# Mutating a nanobody against a bacterial carrier domain

The starting design is a nanobody that rests on a largely helical, hydrophobic face of a carrier domain-containing protein from Pseudomonadota.

Target sequence: MSTQGLEVIYTAIDELNAQSDDAPIAKDPDTRLFGADGGIDSLALVNLVVALEQNIEDTLGKTVVLVHEDVMAMENNPFNTVATLAEYLNGVLAEA

Starting nanobody: EVQLVESGGGLVQAGGSLRLSCVASGIDIEYAWIAWYRQPPGNERDWVATIWLYAAAYADSVKGRFTVSRDNAKNTLYLQMNSLEPEDTATYYCWDQWDEIWGQGTLVTVSS

In silico complex, binder last:
Amino acid sequence: MSTQGLEVIYTAIDELNAQSDDAPIAKDPDTRLFGADGGIDSLALVNLVVALEQNIEDTLGKTVVLVHEDVMAMENNPFNTVATLAEYLNGVLAEA
Amino acid sequence: EVQLVESGGGLVQAGGSLRLSCVASGIDIEYAWIAWYRQPPGNERDWVATIWLYAAAYADSVKGRFTVSRDNAKNTLYLQMNSLEPEDTATYYCWDQWDEIWGQGTLVTVSS
């Protein structure tokens, strides 16, 4: 079920876009999230993480923590793009 | 313009402590994905520690001895280094992963 993570991300993106006057975050697997060159605003990424955690709790009734020591130690940042984040979330959701 | 300026390096004997500072401008340290790296003489840069939001991670070689923290009011990242060993000798850099900006580095020398 590789689309479950993507669906959660798109719902969270819709919520952020509805609350902001900034340029909308594109709902596309190749959308870059992390980094000043092509990514979204760093506070926007923080808000996306919060929205993801909240939406997962609302949908599945489970509390998840998406930012933790193992993620921070990774050489490959799962928050780089929508696609890499979706892959990460698929793993998290499979364990929940 | 994003700038990072490290300070606090120096000569210390094995078993000693130092606290390094990384003063940031052009970014808000509270939300930054920011790290400490170190480069031992004649070697590549090695990851030391990273902090973002409510999480921090450390290289195995420094766990339990080094602590990363920040002071949001001063826009400053700290690295508290305890129980220093000669192999900790290196130039220490802070790294803003979001902007891909390095500081200039601060030299730490640990003598036996």

Residues are numbered sequentially along each chain, not by an antibody scheme. The binder's CDR2 forms much of the interface: Trp52 lies against target Leu45, Val67, Met72 and Phe79, and Tyr54 hydrogen-bonds to target Glu53. Binder Trp33 in CDR1 and Gln97 and Trp98 in CDR3 gather around target Phe34, while framework Lys63 forms a salt bridge with target Glu69.

All structures and binding effects here are computed, not measured. Each trial mutates the binder and is compared with the parent sequence, the best design up to that point.

## Trial 1

Alanine 57, which touches target Glu69, Met72 and Ala73, is mutated to glycine. Predicted affinity increases, and Gly57 enters the parent sequence. It only grazes target Glu69 and Met72, so the gain may reflect relief of crowding or greater backbone freedom.

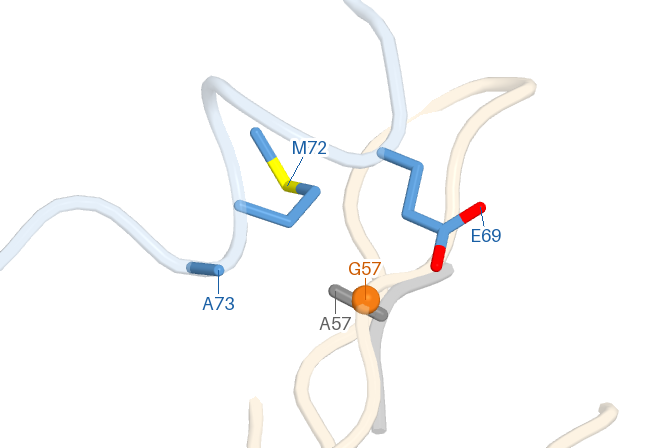
Alanine 57 (gray) to glycine (orange), with target Glu69, Met72 and Ala73 in blue. In every panel, a dashed line is a polar contact in that particular model; the discussion ignores those that don't recur across predictions.

## Trial 2

Glutamine 97, resting on target Phe34, is mutated to lysine. The variant is predicted to bind worse and is dropped. Lysine reaches target Asn77 as well as Phe34, but binder Trp33 loses target Phe79, suggesting that the long, positive side chain unsettles nearby packing.

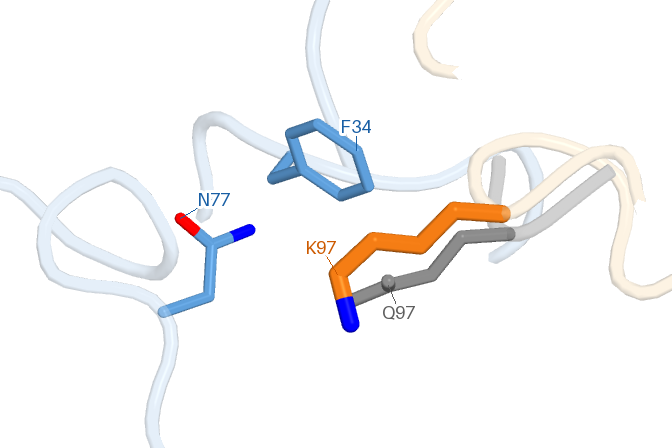
Glutamine 97 to lysine, with target Phe34 and Asn77.

## Trial 3

Threonine 50 lies against target Met72 and is mutated to tyrosine. Predicted affinity decreases sharply, so threonine stays. No reliable binding geometry emerges, and a clash involving the ring is only a possible explanation.

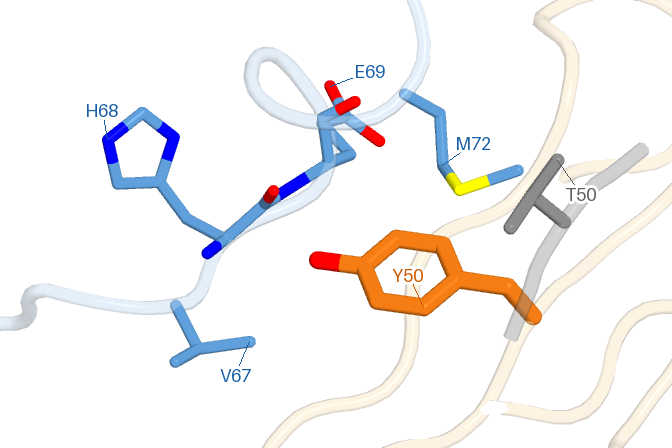
Threonine 50 to tyrosine, with target Val67, His68, Glu69 and Met72.

## Trial 4

Glutamine 97, beside target Phe34, is mutated to glutamate. This is predicted to boost binding, and Glu97 is carried forward. The contact with target Phe34 is unchanged. Because the two side chains have similar shapes, the negative charge probably matters, although no salt bridge appears.

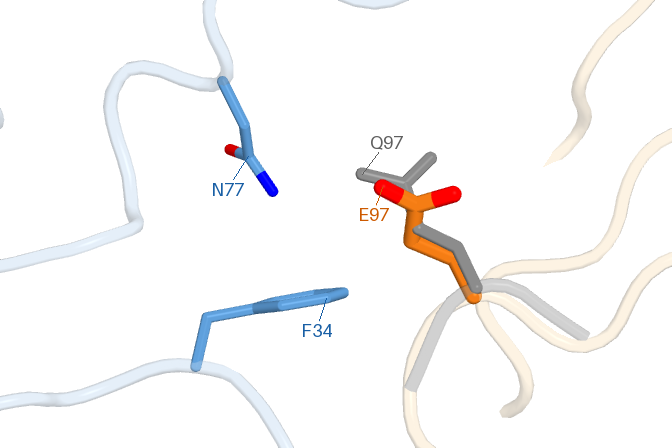
Glutamine 97 to glutamate, with target Phe34 and Asn77.

## Trial 5

Three mutations are combined: isoleucine 34 to methionine, leucine 53 to methionine and tryptophan 98 to glutamine. Ile34 has no stable target contact, and Leu53 touches target Val46. Trp98 spreads over target Phe34, Gly35, Ala36, Ile40, Asp41, Ser42 and Leu45, with a backbone hydrogen bond to Ala36.

The modelled interaction gets stronger, and all three join the parent sequence. Met34 remains out of steady contact, Met53 additionally reaches target Val49, and Gln98 keeps only target Phe34 and the backbone bond. Binder Tyr31, Trp47 and Tyr54 gain packing, while Trp33 loses target Phe79. The interface may settle better overall, but no single mutation can be credited.

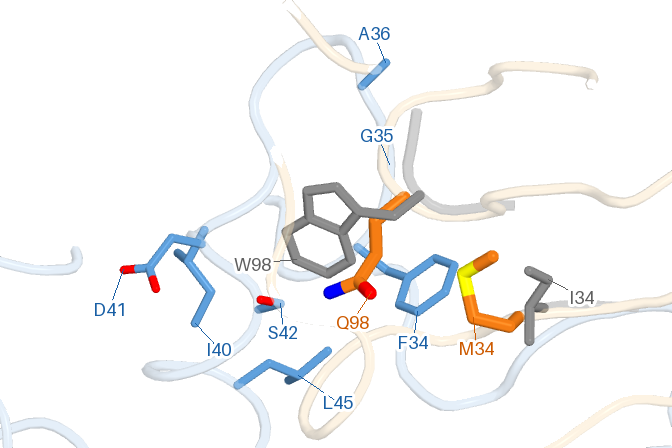
Tryptophan 98 to glutamine and isoleucine 34 to methionine, with target Phe34 to Ala36, Ile40 to Ser42, and Leu45.

## Trial 6

Glutamate 97, which contacts target Phe34, is mutated to asparagine. Predicted affinity decreases, and glutamate is retained. Asparagine touches the same residue, so the contacts offer no explanation, though the result fits a preference for negative charge.

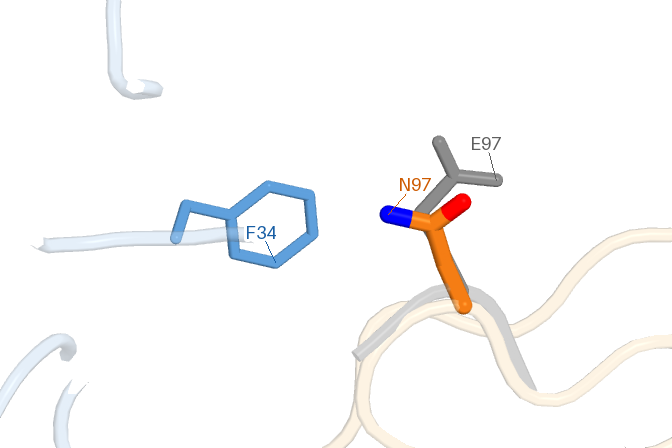
Glutamate 97 to asparagine, with target Phe34.

## Trial 7

Threonine 50, next to target Met72, is mutated to tryptophan. The modelled interaction gets weaker, and the mutation is discarded. Tryptophan touches target Val67, His68, Glu69 and Met72, but binder Trp47 loses target Met72 and Ala73, and binder Ala55 loses target His68. The ring seems to displace its neighbours. Size alone cannot be the whole reason, since the smaller tyrosine fares worse.

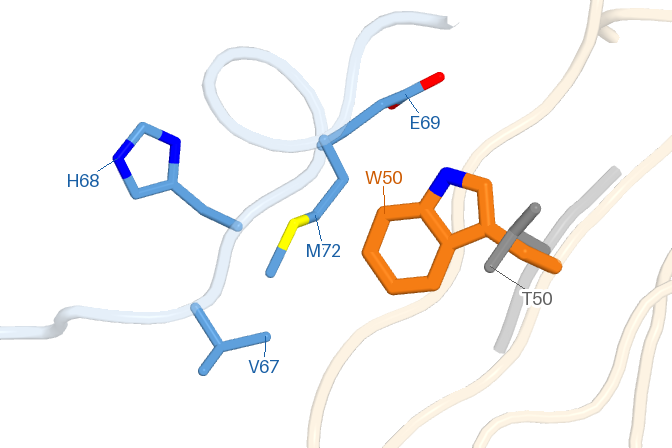
Threonine 50 to tryptophan, with target Val67, His68, Glu69 and Met72.

## Trial 8

Tyrosine 54 is mutated to arginine. The tyrosine lies against target Glu53, Val65 and Val67, and hydrogen-bonds to Glu53 and the backbone of Leu66 and Val67. Predicted affinity is essentially unchanged, and tyrosine stays. Arginine trades these contacts for a salt bridge with target Glu53, which, with small packing shifts nearby, apparently compensates.

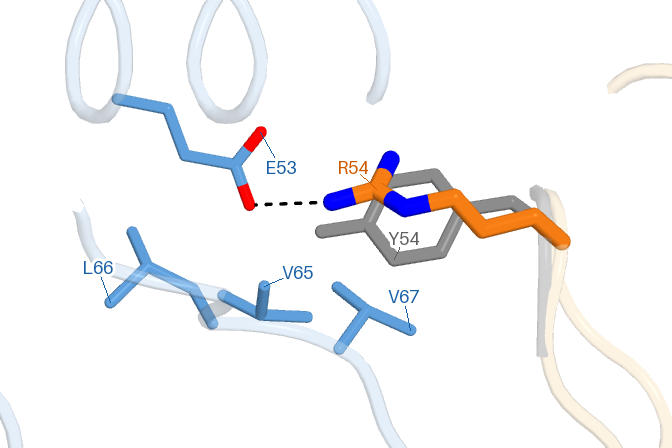
Tyrosine 54 to arginine, with target Glu53, Val65, Leu66 and Val67.

## Trial 9

Methionine 53, lying on target Val46 and Val49, is mutated to histidine. The variant is predicted to bind much worse and is set aside. Histidine still touches both valines, and other binder residues even gain contacts. A rigid, polar ring probably suits this hydrophobic patch less well than flexible methionine.

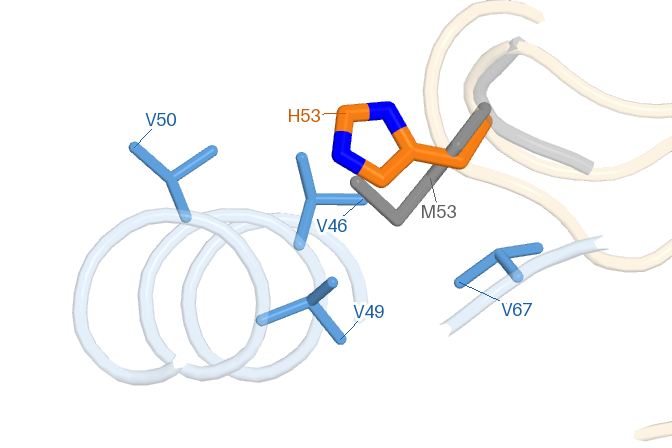
Methionine 53 to histidine, with target Val46, Val49, Val50 and Val67.

## Trial 10

Alanine 55 sits against target Val67 and His68 and is mutated to valine. This is predicted to diminish binding greatly, so alanine remains. The variant cannot be placed with confidence; there may be too little room for a branched side chain.

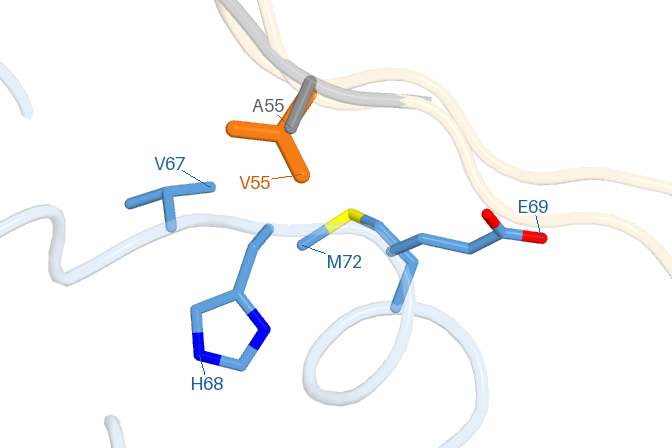
Alanine 55 to valine, laid onto the parent's pose, with target Val67, His68, Glu69 and Met72.

## Trial 11

This trial combines methionine 53 to leucine, glycine 57 to alanine and glutamine 98 to phenylalanine. In the parent sequence, Met53 touches target Val46 and Val49, Gly57 grazes target Glu69 and Met72, and Gln98 meets target Phe34 and the Ala36 backbone.

Predicted affinity decreases steeply, and none is kept. Leu53 loses target Val49, Ala57 presses closer to target Glu69 and Met72, and Phe98 adds target Ser42 and Leu45. Binder Tyr54 also loses its bond to target Leu66. Reversing trial 1 plausibly contributes, but the effects cannot be separated.

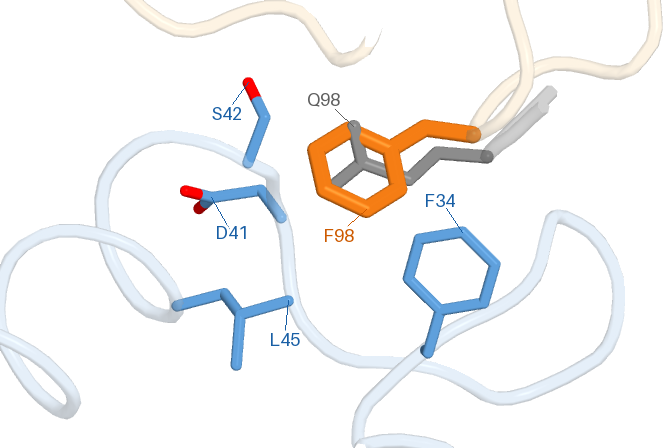
Glutamine 98 to phenylalanine, with target Phe34, Asp41, Ser42 and Leu45.

## Trial 12

Tryptophan 33, which touches target Phe34, Met72 and Asn77, is mutated to phenylalanine. The modelled interaction gets weaker, and tryptophan is retained. The smaller ring no longer reaches target Asn77 and probably fills the site less completely.

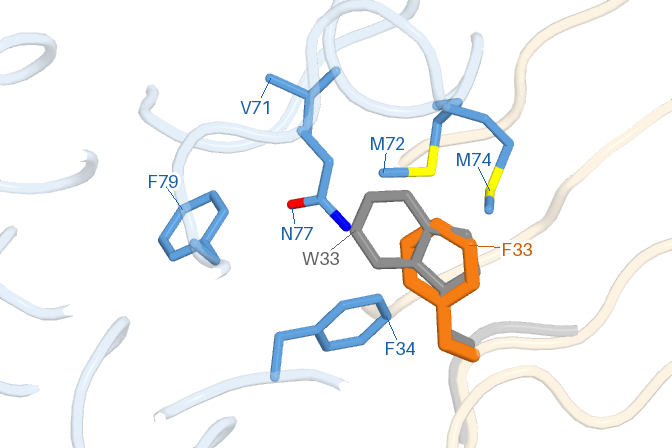
Tryptophan 33 to phenylalanine, with target Phe34, Met72, Asn77 and Phe79.

## Trial 13

The mutations are threonine 50 to alanine, glycine 57 to histidine and glutamine 98 to isoleucine. Thr50 contacts target Met72, Gly57 brushes target Glu69 and Met72, and Gln98 meets target Phe34 and Ala36. The combination is predicted to bind far worse and is rejected. No dependable pose is found; crowding at position 57 is one untested possibility.

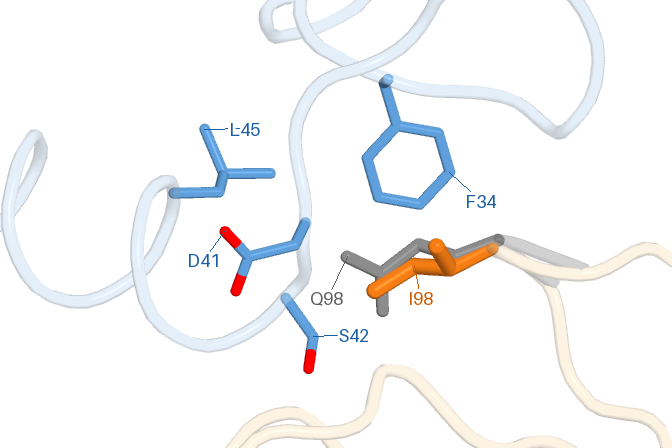
Glutamine 98 to isoleucine, laid onto the parent's pose, with target Phe34, Asp41, Ser42 and Leu45.

## Trial 14

Alanine 56 to valine, glutamate 97 to leucine and aspartate 99 to glutamate are tested together. Ala56 skims target Glu69 and Met72, Glu97 rests on target Phe34, and Asp99 grazes target Ala36. Together they are predicted to diminish binding, and the parent sequence stands. All three positions keep their contacts, while packing shifts slightly elsewhere. Losing the charge at position 97 may contribute.

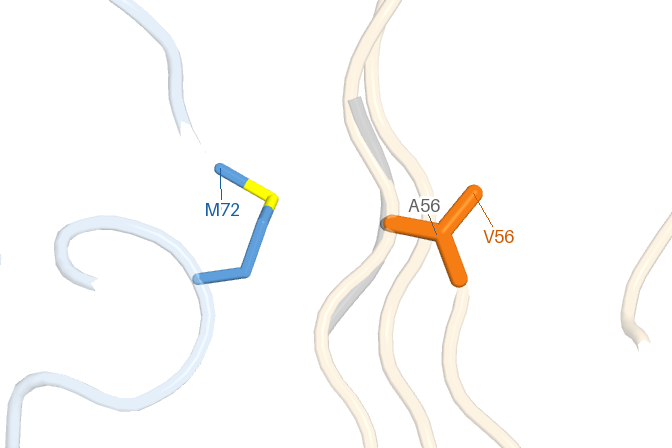
Alanine 56 to valine, with target Met72.

## Trial 15

This variant carries alanine 56 to serine, glycine 57 to serine and aspartate 99 to arginine. Ala56 and Gly57 lightly touch target Glu69 and Met72, as Asp99 does target Ala36. Predicted affinity holds roughly steady, and the set is not adopted. Ser57 hydrogen-bonds to the target Glu69 backbone, and Arg99 and Gln98 to target Ser42. These gains may be offset as binder Trp47 and Trp52 lose target Met72.

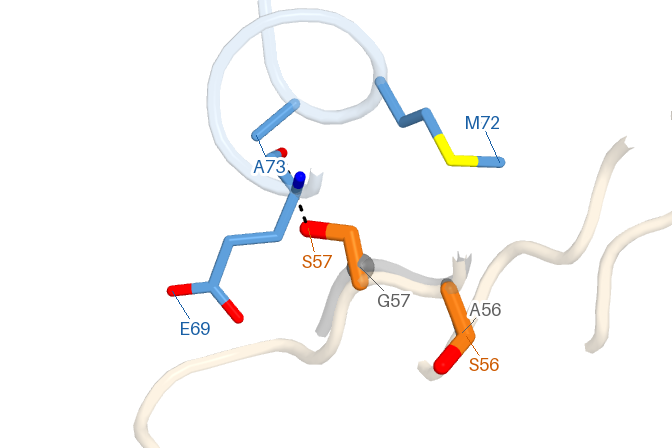
Glycine 57 and alanine 56 to serine, with target Glu69, Met72 and Ala73.

## Trial 16

Glutamine 98, which touches target Phe34 and bonds to the Ala36 backbone, is mutated to valine. The variant is predicted to bind worse, so glutamine stays. Both interactions survive, leaving the loss unexplained by contacts; a branched, nonpolar residue may suit this loop less well.

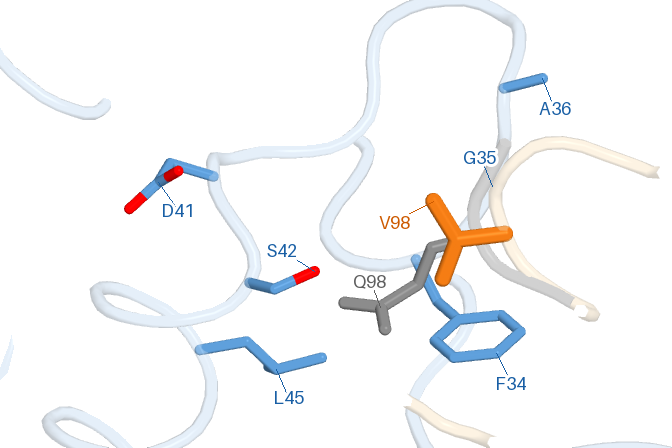
Glutamine 98 to valine, with target Phe34, Gly35, Ala36 and Ser42.

## Trial 17

Alanine 32, which has no stable target contact, is mutated to glutamine. The modelled interaction is about as strong as before, and alanine is kept. Glutamine hydrogen-bonds to target Ser42, perhaps gaining little over bonding to water.

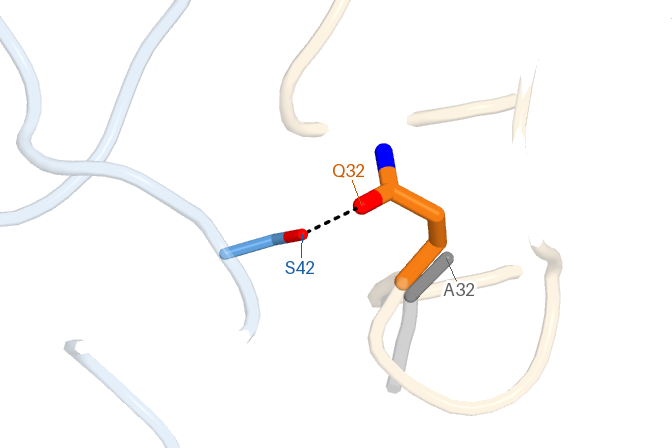
Alanine 32 to glutamine, with target Ser42.

## Final design and target preferences

The best design comes from trial 5 and differs from the start by Met34, Met53, Gly57, Glu97 and Gln98. It is predicted to bind far better than the starting nanobody, with moderate confidence in the modelled interface.

Final nanobody: EVQLVESGGGLVQAGGSLRLSCVASGIDIEYAWMAWYRQPPGNERDWVATIWMYAAGYADSVKGRFTVSRDNAKNTLYLQMNSLEPEDTATYYCWDEQDEIWGQGTLVTVSS

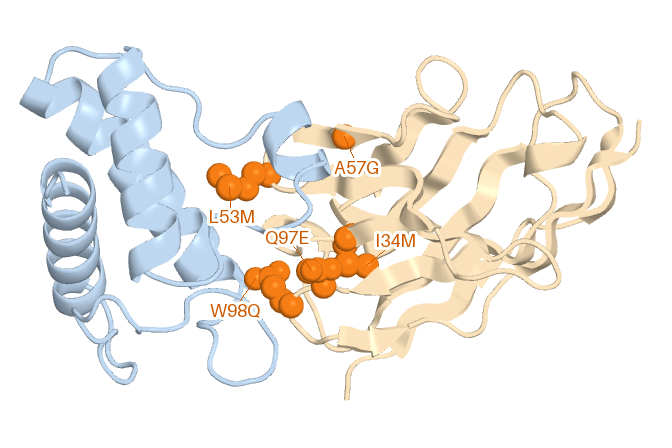
The final complex, with the target pale blue, the binder pale orange and the mutated side chains as orange spheres.

The predictions favor a binder that covers the target's hydrophobic face with large aromatic side chains. Binder Trp33 meets target Phe34, Met72 and Asn77, while binder Trp52, never varied, spans target Leu45, Val49, Val67, Met72 and Phe79. Flexible, nonpolar methionine at binder position 53 suits target Val46 and Val49. Target Glu53 accepts either tyrosine or arginine at binder position 54, and binder Lys63 pairs with target Glu69.

Along the target stretch from Val67 to Ala73, the predictions favor compact binder residues: Thr50, Ala55 and Gly57. Beside target Phe34, they favor glutamate at binder position 97 and glutamine at 98, whose backbone bonds to target Ala36. The binder substitutions to avoid are aromatic rings at 50, histidine at 53, valine at 55 or 98, phenylalanine at 33, and lysine or asparagine at 97. Added contacts alone do not reliably raise predicted affinity, particularly when they disturb existing packing on target Met72.